The starting design was a nanobody that lay against a phage protein, using framework side chains as well as its CDRs to cover a helical patch and the loop that follows it.

Target sequence: MPRPRKVKSAKMQFLHGVWTLDEFAAASPRSVSWWQKNIYNYPEVANFSNWNDKSYHEQWAFDAVKANDWLIKKFVYKQV

Starting nanobody: QVQLVESGGGLVQAGDSLRLSCAASGLTFSENRSGWFRQAPGREREFVASIMRSGRKIYGTDSVKGRFAISRDNAKNTMYLQMNSLKPEDTAVYYCAALERTLTGNYLVYWGQGTQVTVSS

A model of the two together, with the target as the first chain:
């Protein structure tokens, strides 16, 4: 017999702390693979992430609050 | 005061090579991440290549990888972009950029004024 599908609400409780690239992308209108290709276009992201010092082997890490603010400026207000 | 000055752009034919230079004052390339960006008309500025403090190099797209080479001369505080096998698609204004960490721990991004590269078919 089939199991009911698990439904998860949005992760509003994580608008603080550290975001992964998956979480950063989910808060934006772009995919993870779009960000993997294009995040280097935006050196200002260094102010809320490990952009400046990240090696290929490291996971992306973002300050969730500052990252959310930047995404709003970029995609809603088009200020960055 | 930080100043970045690009040079070496121009009009060339497809298949030609160019070398861009970026001379810095008020900022030391060996102590800061720096790189090259380009912007074609009607498009967003895009990442071309960067060189880390360690000297490690990162390239933006597969189309420039193997054709472009970034380098740095720490004694001259100058960064270079060697562009080989140029294509019309490489036509853009090329900008150098560098990040400087402020006393508060934030980064400032400094941009040069840009140098035009035009590749005719």
């Amino acid at each position: 017999m089939p199991r009911p599908r698990k439904v998860k609400s949005a992760k509003m409780q994580f608008l603080h702390g550290v975001w992964t690239l998956d979480e950063f992308a989910a808060a934006s209108p772009r995919s993870v693979s779009w960000w993997q290709k294009n995040i280097y276009n935006y050196p200002e992201v260094a102010n809320f992430s490990n952009w400046n010092d990240k090696s290929y082997h490291e996971q992306w890490a973002f300050d969730a609050v500052k990252a959310n603010d930047w995404l709003i400026k970029k995609f809603v207000y088009k200020q960055v | 005061q930080v100043q970045l000055v690009e040079s070496g752009g121009g009009l060339v034919q497809a298949g030609d090579s160019l070398r861009l230079s970026c001379a810095a004052s008020g900022l030391t390339f060996s102590e800061n991440r720096s790189g090259w960006f380009r912007q074609a008309p009607g498009r967003e500025r895009e990442f071309v290549a960067s060189i880390m403090r360690s000297g490690r190099k990162i390239y933006g797209t597969d189309s420039v990888k193997g054709r472009f080479a970034i380098s740095r001369d720490n004694a001259k505080n100058t960064m270079y972009l060697q562009m080989n096998s140029l294509k019309p698609e490489d036509t853009a204004v090329y900008y150098c950029a560098a990040l400087e960490r402020t006393l508060t721990g934030n980064y400032l991004v400094y941009w040069g004024q840009g140098t035009q590269v035009t590749v005719s078919s």

Residues are numbered sequentially along each chain, not by an antibody scheme. All structures and binding effects here are computed estimates, which only experiments could confirm.

On the helical patch, framework residues F37, F47 and W111 together covered target Y40, N41 and P43, with CDR3 V109 also resting on P43. Binder Y107 lay against target A46, N47 and N52, and the backbones of F47 and Y107 hydrogen-bonded to target N41 and N47, respectively. Along the loop, binder R33 and L99 met target W51 and N52, and binder M52 touched target D53. Framework E44 hydrogen-bonded to target Y42 and formed a salt bridge with target K74.

The first variant, R33->E + L99->I, was far inferior to the starting design by the score. Both original side chains had pressed against target W51 and N52, with R33 also hydrogen-bonding to the W51 backbone. The variant could not be placed reliably on the target. Disturbing that shared patch was a plausible cause, although the two replacements could not be judged separately.

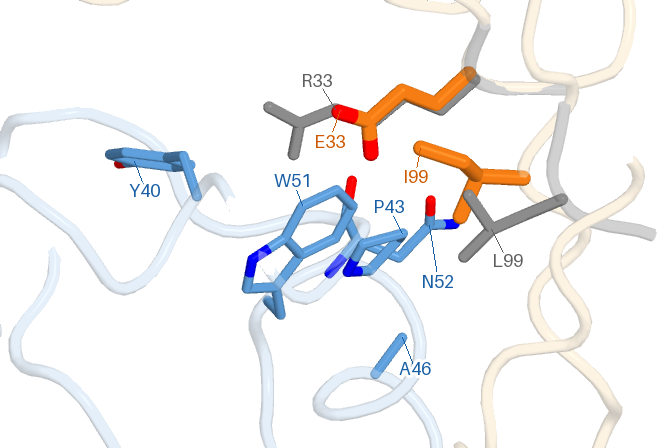
R33->E + L99->I laid onto the starting pose near target Y40, P43, A46, W51 and N52, with old side chains gray, new ones orange and target residues blue. Each close-up shows one of several predicted models, with close polar atoms joined by dashes; the text counts only contacts that most of the models share.

With K57->I + L103->P, predicted binding was essentially unchanged. Neither position, in CDR2 and CDR3 respectively, kept a consistent contact with the target before or after. The starting design remained the parent sequence, the best so far and the basis for the next variant.

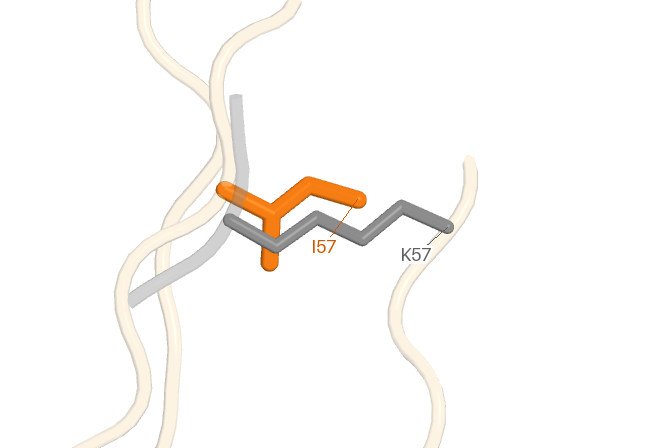
K57->I, with no target residue near enough to be drawn.

L99->H + Y107->K was predicted to be strongly deleterious. Two largely hydrophobic CDR3 side chains, which between them had covered target A46, N47, W51 and N52, gave way to more polar ones, and no dependable binding mode emerged. This suggested that the surface preferred nonpolar cover despite its asparagines.

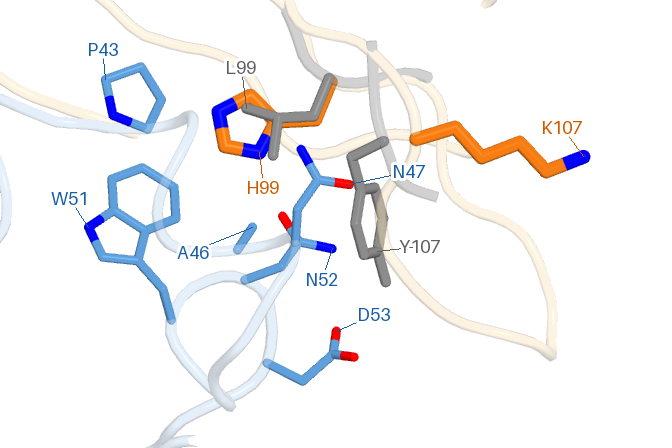
L99->H + Y107->K laid onto the parent's pose, beside target P43, A46, N47, W51, N52 and D53.

Predicted binding was reduced by N106->S + Y107->N. Binder N106 had only grazed target N47, whereas the Y107 ring had spanned target A46, N47 and N52. Losing that broad face seemed the likelier cause, but the variant's placement was too uncertain to show new contacts.

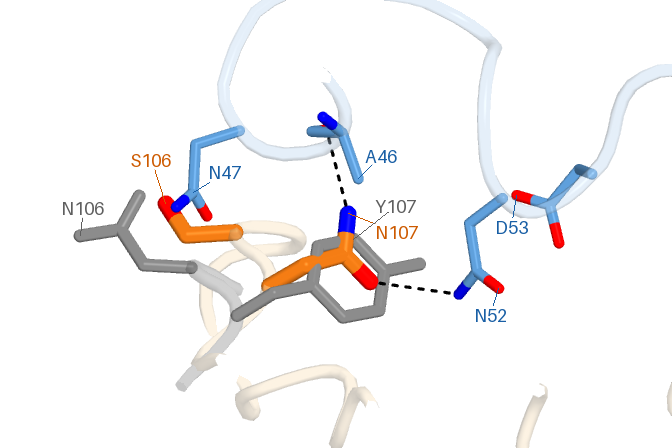
N106->S + Y107->N, with target A46, N47, N52 and D53.

L99->I, made alone, was inferior by the score. Leucine had fitted against target W51 and N52, and with isoleucine the nanobody had no well-defined position. The two residues match in size and are both hydrophobic, so the difference probably lay in shape: isoleucine branches next to the backbone and distributes its bulk differently.

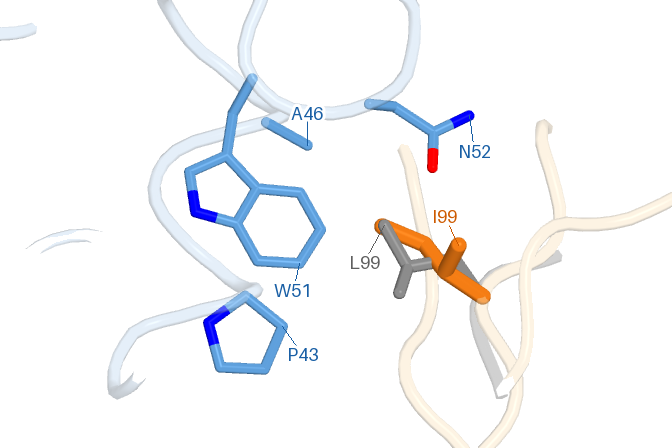
L99->I among target P43, A46, W51 and N52.

I58->R was predicted to be beneficial. This CDR2 isoleucine had made no lasting contact, while arginine lay against target Y40 and hydrogen-bonded to it. Arginine suits a tyrosine because it offers both a long surface for packing and hydrogen-bond donors at its tip. The gain apparently outweighed the loss of contact between binder M52 and target D53, and R58 entered the parent sequence.

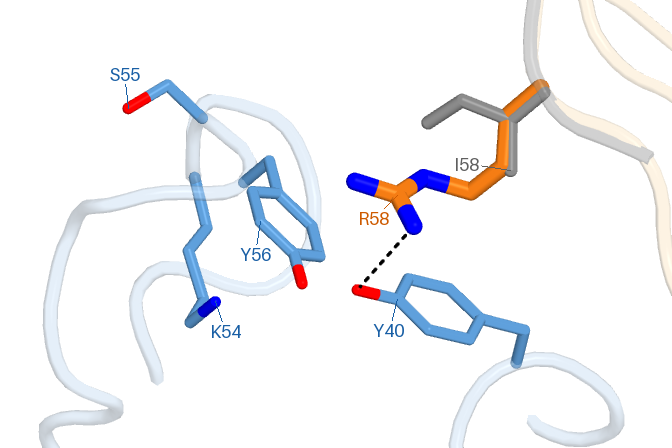
I58->R, with target Y40, K54, S55 and Y56.

Against this new parent, R58->I + E100->R reduced predicted binding. The restored isoleucine touched target Y40 but could not hydrogen-bond to it, and CDR3 position 100 had no regular partner with either charge. Binder R53 gained a salt bridge to target D53, but binder E44 lost its bridge to target K74, and R33 lost a bond that it made to the target N52 backbone in the parent. The result was consistent with a useful role for arginine at 58.

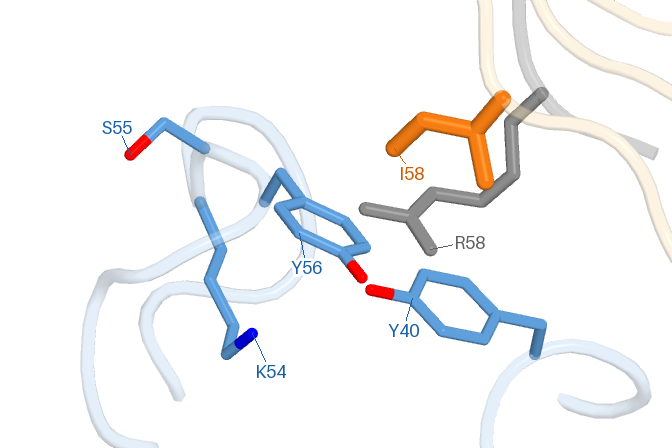
R58->I beside target Y40, K54, S55 and Y56.

The variant L99->I + Y107->L was far inferior by the score. In the parent, L99 met target W51 and N52, and Y107 now hydrogen-bonded to target N52 in addition to its earlier contacts. No trustworthy arrangement was found for the variant, so keeping both positions hydrophobic was evidently insufficient. Leucine may have been a poor substitute for a flat ring, though I99 had already been unfavorable alone.

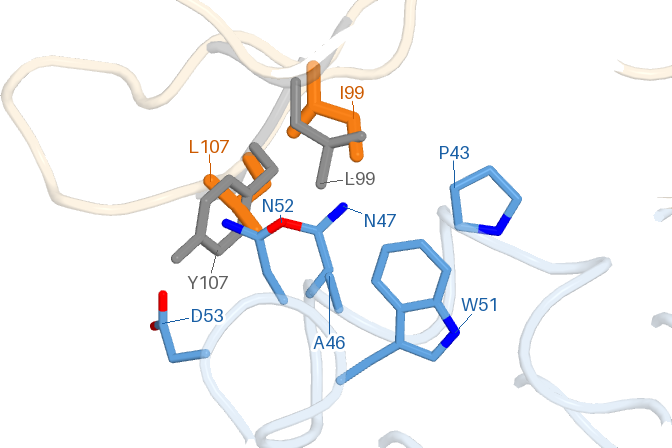
L99->I + Y107->L, with target P43, A46, N47, W51, N52 and D53.

For N106->S + Y107->Q, predicted binding was greatly reduced. The light touch of binder N106 on target N47 and the broader packing of Y107 gave way to an unresolved interface. Glutamine reaches further than asparagine and can form hydrogen bonds, but it presumably could not replace the ring against target A46 and N52.

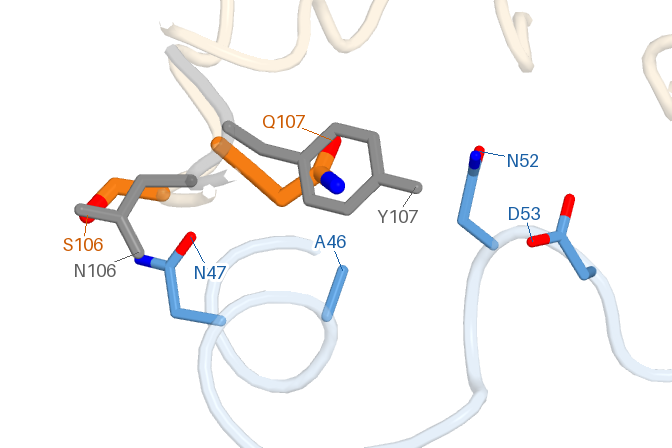
N106->S + Y107->Q near target A46, N47, N52 and D53.

F29->L + R33->W, both in CDR1, was superior by the score. Position 29 had no persistent target contact in either form. At 33, tryptophan gave up arginine's hydrogen bonds to the backbone of target W51 and N52 but still packed against both residues. The broad indole may have covered this loop well enough to compensate, although an indirect effect of L29 could not be excluded. Both replacements were carried forward.

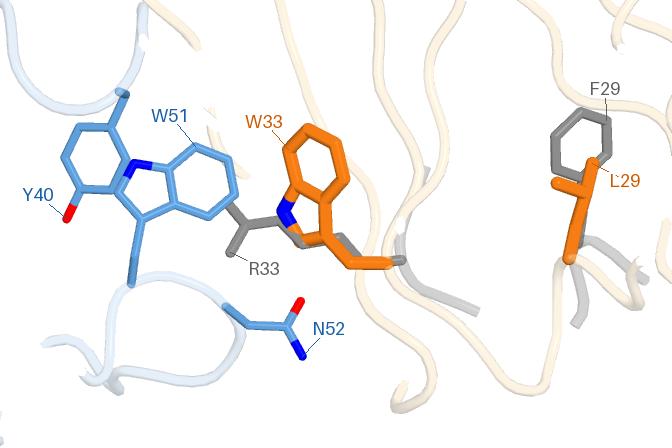
F29->L + R33->W, with target Y40, W51 and N52.

In CDR2, R56->S + R58->Y was predicted to be strongly deleterious. Binder R56 had lain along target S55 and Y56, and the short serine only brushed Y56. Tyrosine at 58 contacted target Y40 and Y56 but lacked arginine's hydrogen bond to Y40. Elsewhere, binder L99 lost target W51 and binder E44 lost its bond to target Y42. Binder W33 gained contact with target P43 and a backbone hydrogen bond to target N52, apparently too little to offset these losses.

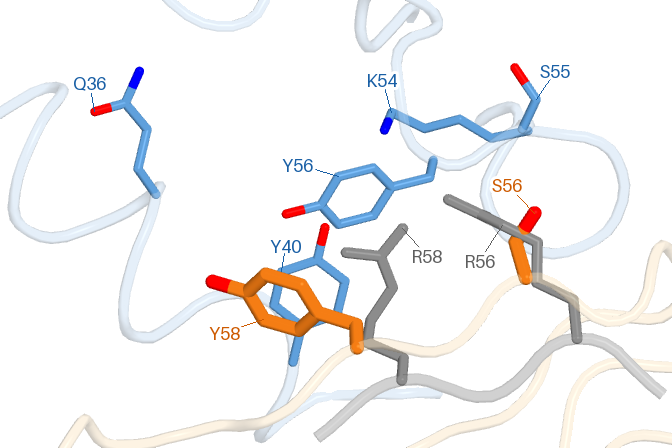
R56->S + R58->Y, with target Q36, Y40, K54, S55 and Y56.

R58->E + L99->I sharply reduced predicted binding. Glutamate stayed against target Y40 without the hydrogen bond, while isoleucine kept target W51 but exchanged N52 for A46. Binder Y107 and E44 lost their bonds to target N52 and Y42, respectively, and W33 made the same gains as in the preceding variant. Either replacement could have contributed, one by loosening the hold on Y40 and the other by unsettling the packing around N52.

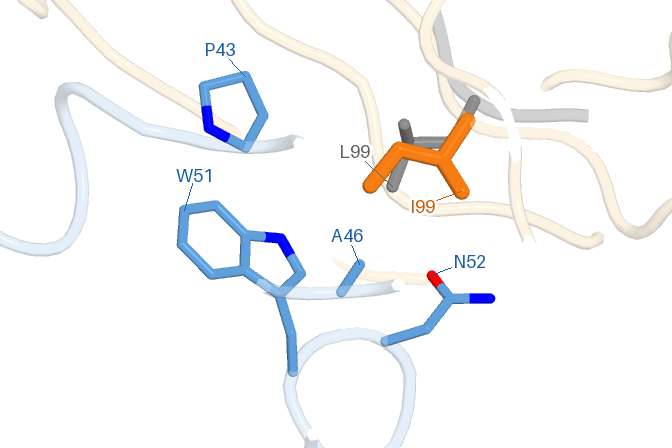
L99->I beside target P43, A46, W51 and N52.

The pair R58->L + L99->Y was far inferior by the score. A leucine side chain cannot supply the hydrogen bond to target Y40, and tyrosine is considerably larger than the leucine that had fitted against target W51 and N52. Both were plausible costs, but the modelled complex was too uncertain to confirm either.

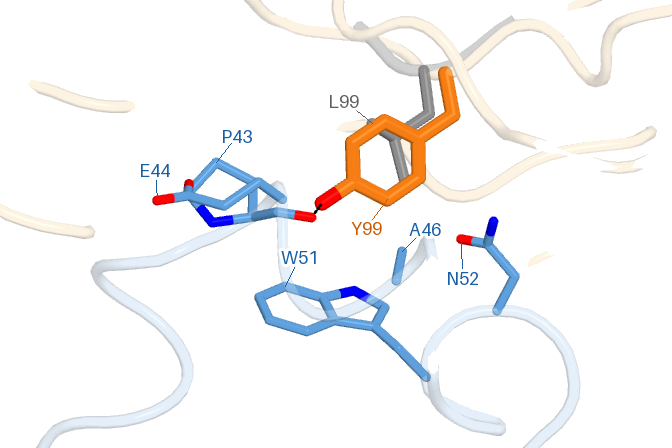
L99->Y, with target P43, E44, A46, W51 and N52.

Within CDR3, L99->Y + V109->I was predicted to be highly deleterious. Tyrosine retained target W51 and N52, added P43 and A46, and hydrogen-bonded to the backbone of target P43 and E44. Isoleucine at 109 rested on target P43 as valine had, and binder Y107 lost its bond to target N52. These contacts did not explain so large a drop, though crowding by two enlarged side chains near P43 was one possibility.

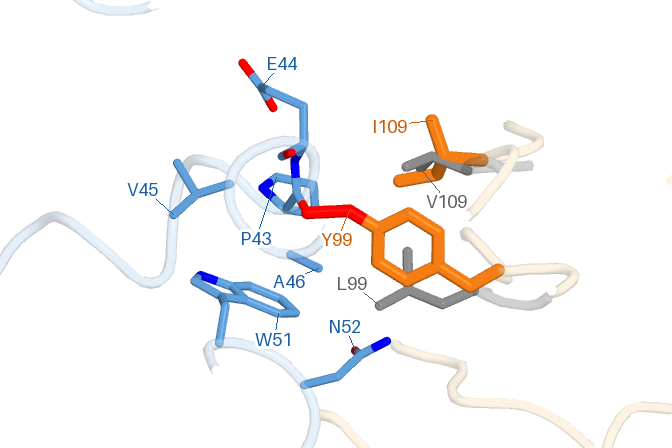
L99->Y + V109->I, with target P43, E44, V45, A46, W51 and N52.

With R56->E + Y107->F, predicted binding was improved. Glutamate kept the packing on target S55 and Y56 and added a hydrogen bond to the Y56 backbone, as a carboxylate can with an exposed amide NH. Phenylalanine lost tyrosine's bond to target N52 but preserved the packing on A46 and N52 and the backbone bond to N47, suggesting that the ring mattered more than the hydroxyl.

Target N52 meanwhile found other partners: binder N32 packed against it and hydrogen-bonded to it, and the W33 backbone bonded to it too. Binder E44 lost its bond to target Y42. Neither replacement was tested alone, and both joined the parent sequence.

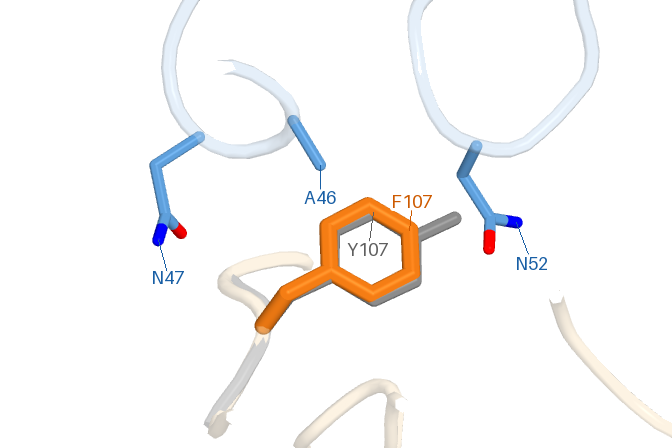
Y107->F beside target A46, N47 and N52.

M52->K + K57->P was inferior by the score. The CDR2 methionine had stretched along target D53, K54 and S55, which lysine only skimmed, making no salt bridge to D53. Position 57 still had no stable target contact. Binder E44 regained its bond to target Y42, but N32 lost its contacts with target N52 and W33 lost its backbone bond there. Methionine may have suited this stretch better, but the proline could also have been responsible.

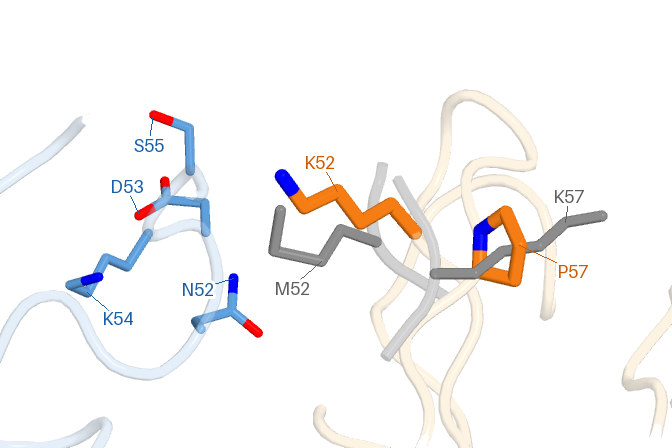
M52->K + K57->P, with target N52, D53, K54 and S55.

On its own, K57->P was predicted to be deleterious. Neither lysine nor proline engaged the target consistently, yet the same interactions of binder N32 and W33 with target N52 disappeared. A new bond from R58 to the target K54 backbone and packing of F107 against target N47 did not make up the difference. Proline restricts the backbone and removes an amide hydrogen, so it probably acted by altering how CDR2 and its neighbors sat.

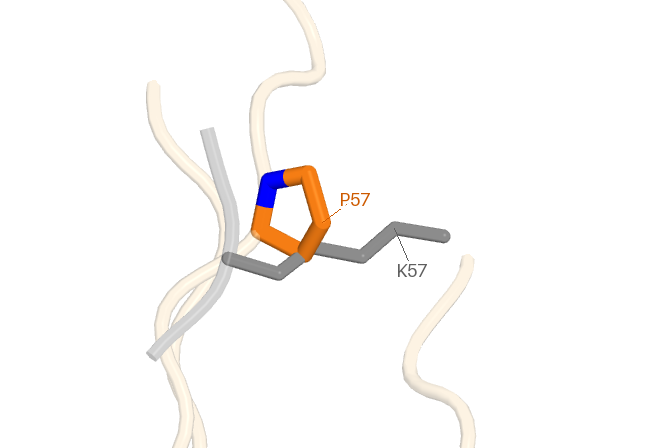
K57->P, with no target residue within drawing distance.

The best design overall therefore carried F29->L + R33->W + R56->E + I58->R + Y107->F. It was far superior to the starting design by the score, and its interface was predicted with confidence.

Final nanobody: QVQLVESGGGLVQAGDSLRLSCAASGLTLSENWSGWFRQAPGREREFVASIMRSGEKRYGTDSVKGRFAISRDNAKNTMYLQMNSLKPEDTAVYYCAALERTLTGNFLVYWGQGTQVTVSS

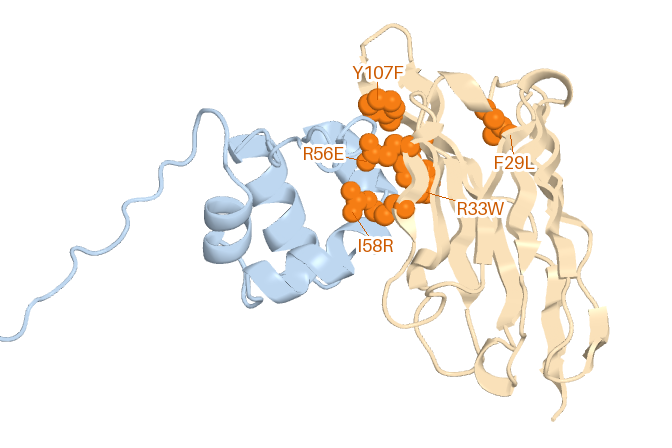
The whole final complex, with the target pale blue, the nanobody pale orange and the side chains that differ from the start as orange spheres.

Taken together, the predictions favored a binder that covered the target's helical patch with hydrophobic side chains: F37, F47, V109 and W111 over target Y40, N41 and P43, although these were never varied individually. Around target A46, W51 and N52, they favored leucine at 99, an aromatic ring at 107 with no need for a hydroxyl, and tryptophan at 33, tested only alongside L29. Binder N32 and the W33 backbone supplied hydrogen bonds to target N52.

In CDR2, the clearest preference was for arginine at 58, packing against and hydrogen-bonding to target Y40 despite the like charge of nearby target K54. The best model also placed binder M52 along target D53 to S55, E56 at the target Y56 backbone, and CDR3 R101 in a salt bridge with target D53.

The predictions disfavored isoleucine at 99 and proline at 57, each even as a lone replacement. They also went against every combination that put histidine or tyrosine at 99, removed the ring at 107 or gave up the arginine at 58, including some that gained new contacts.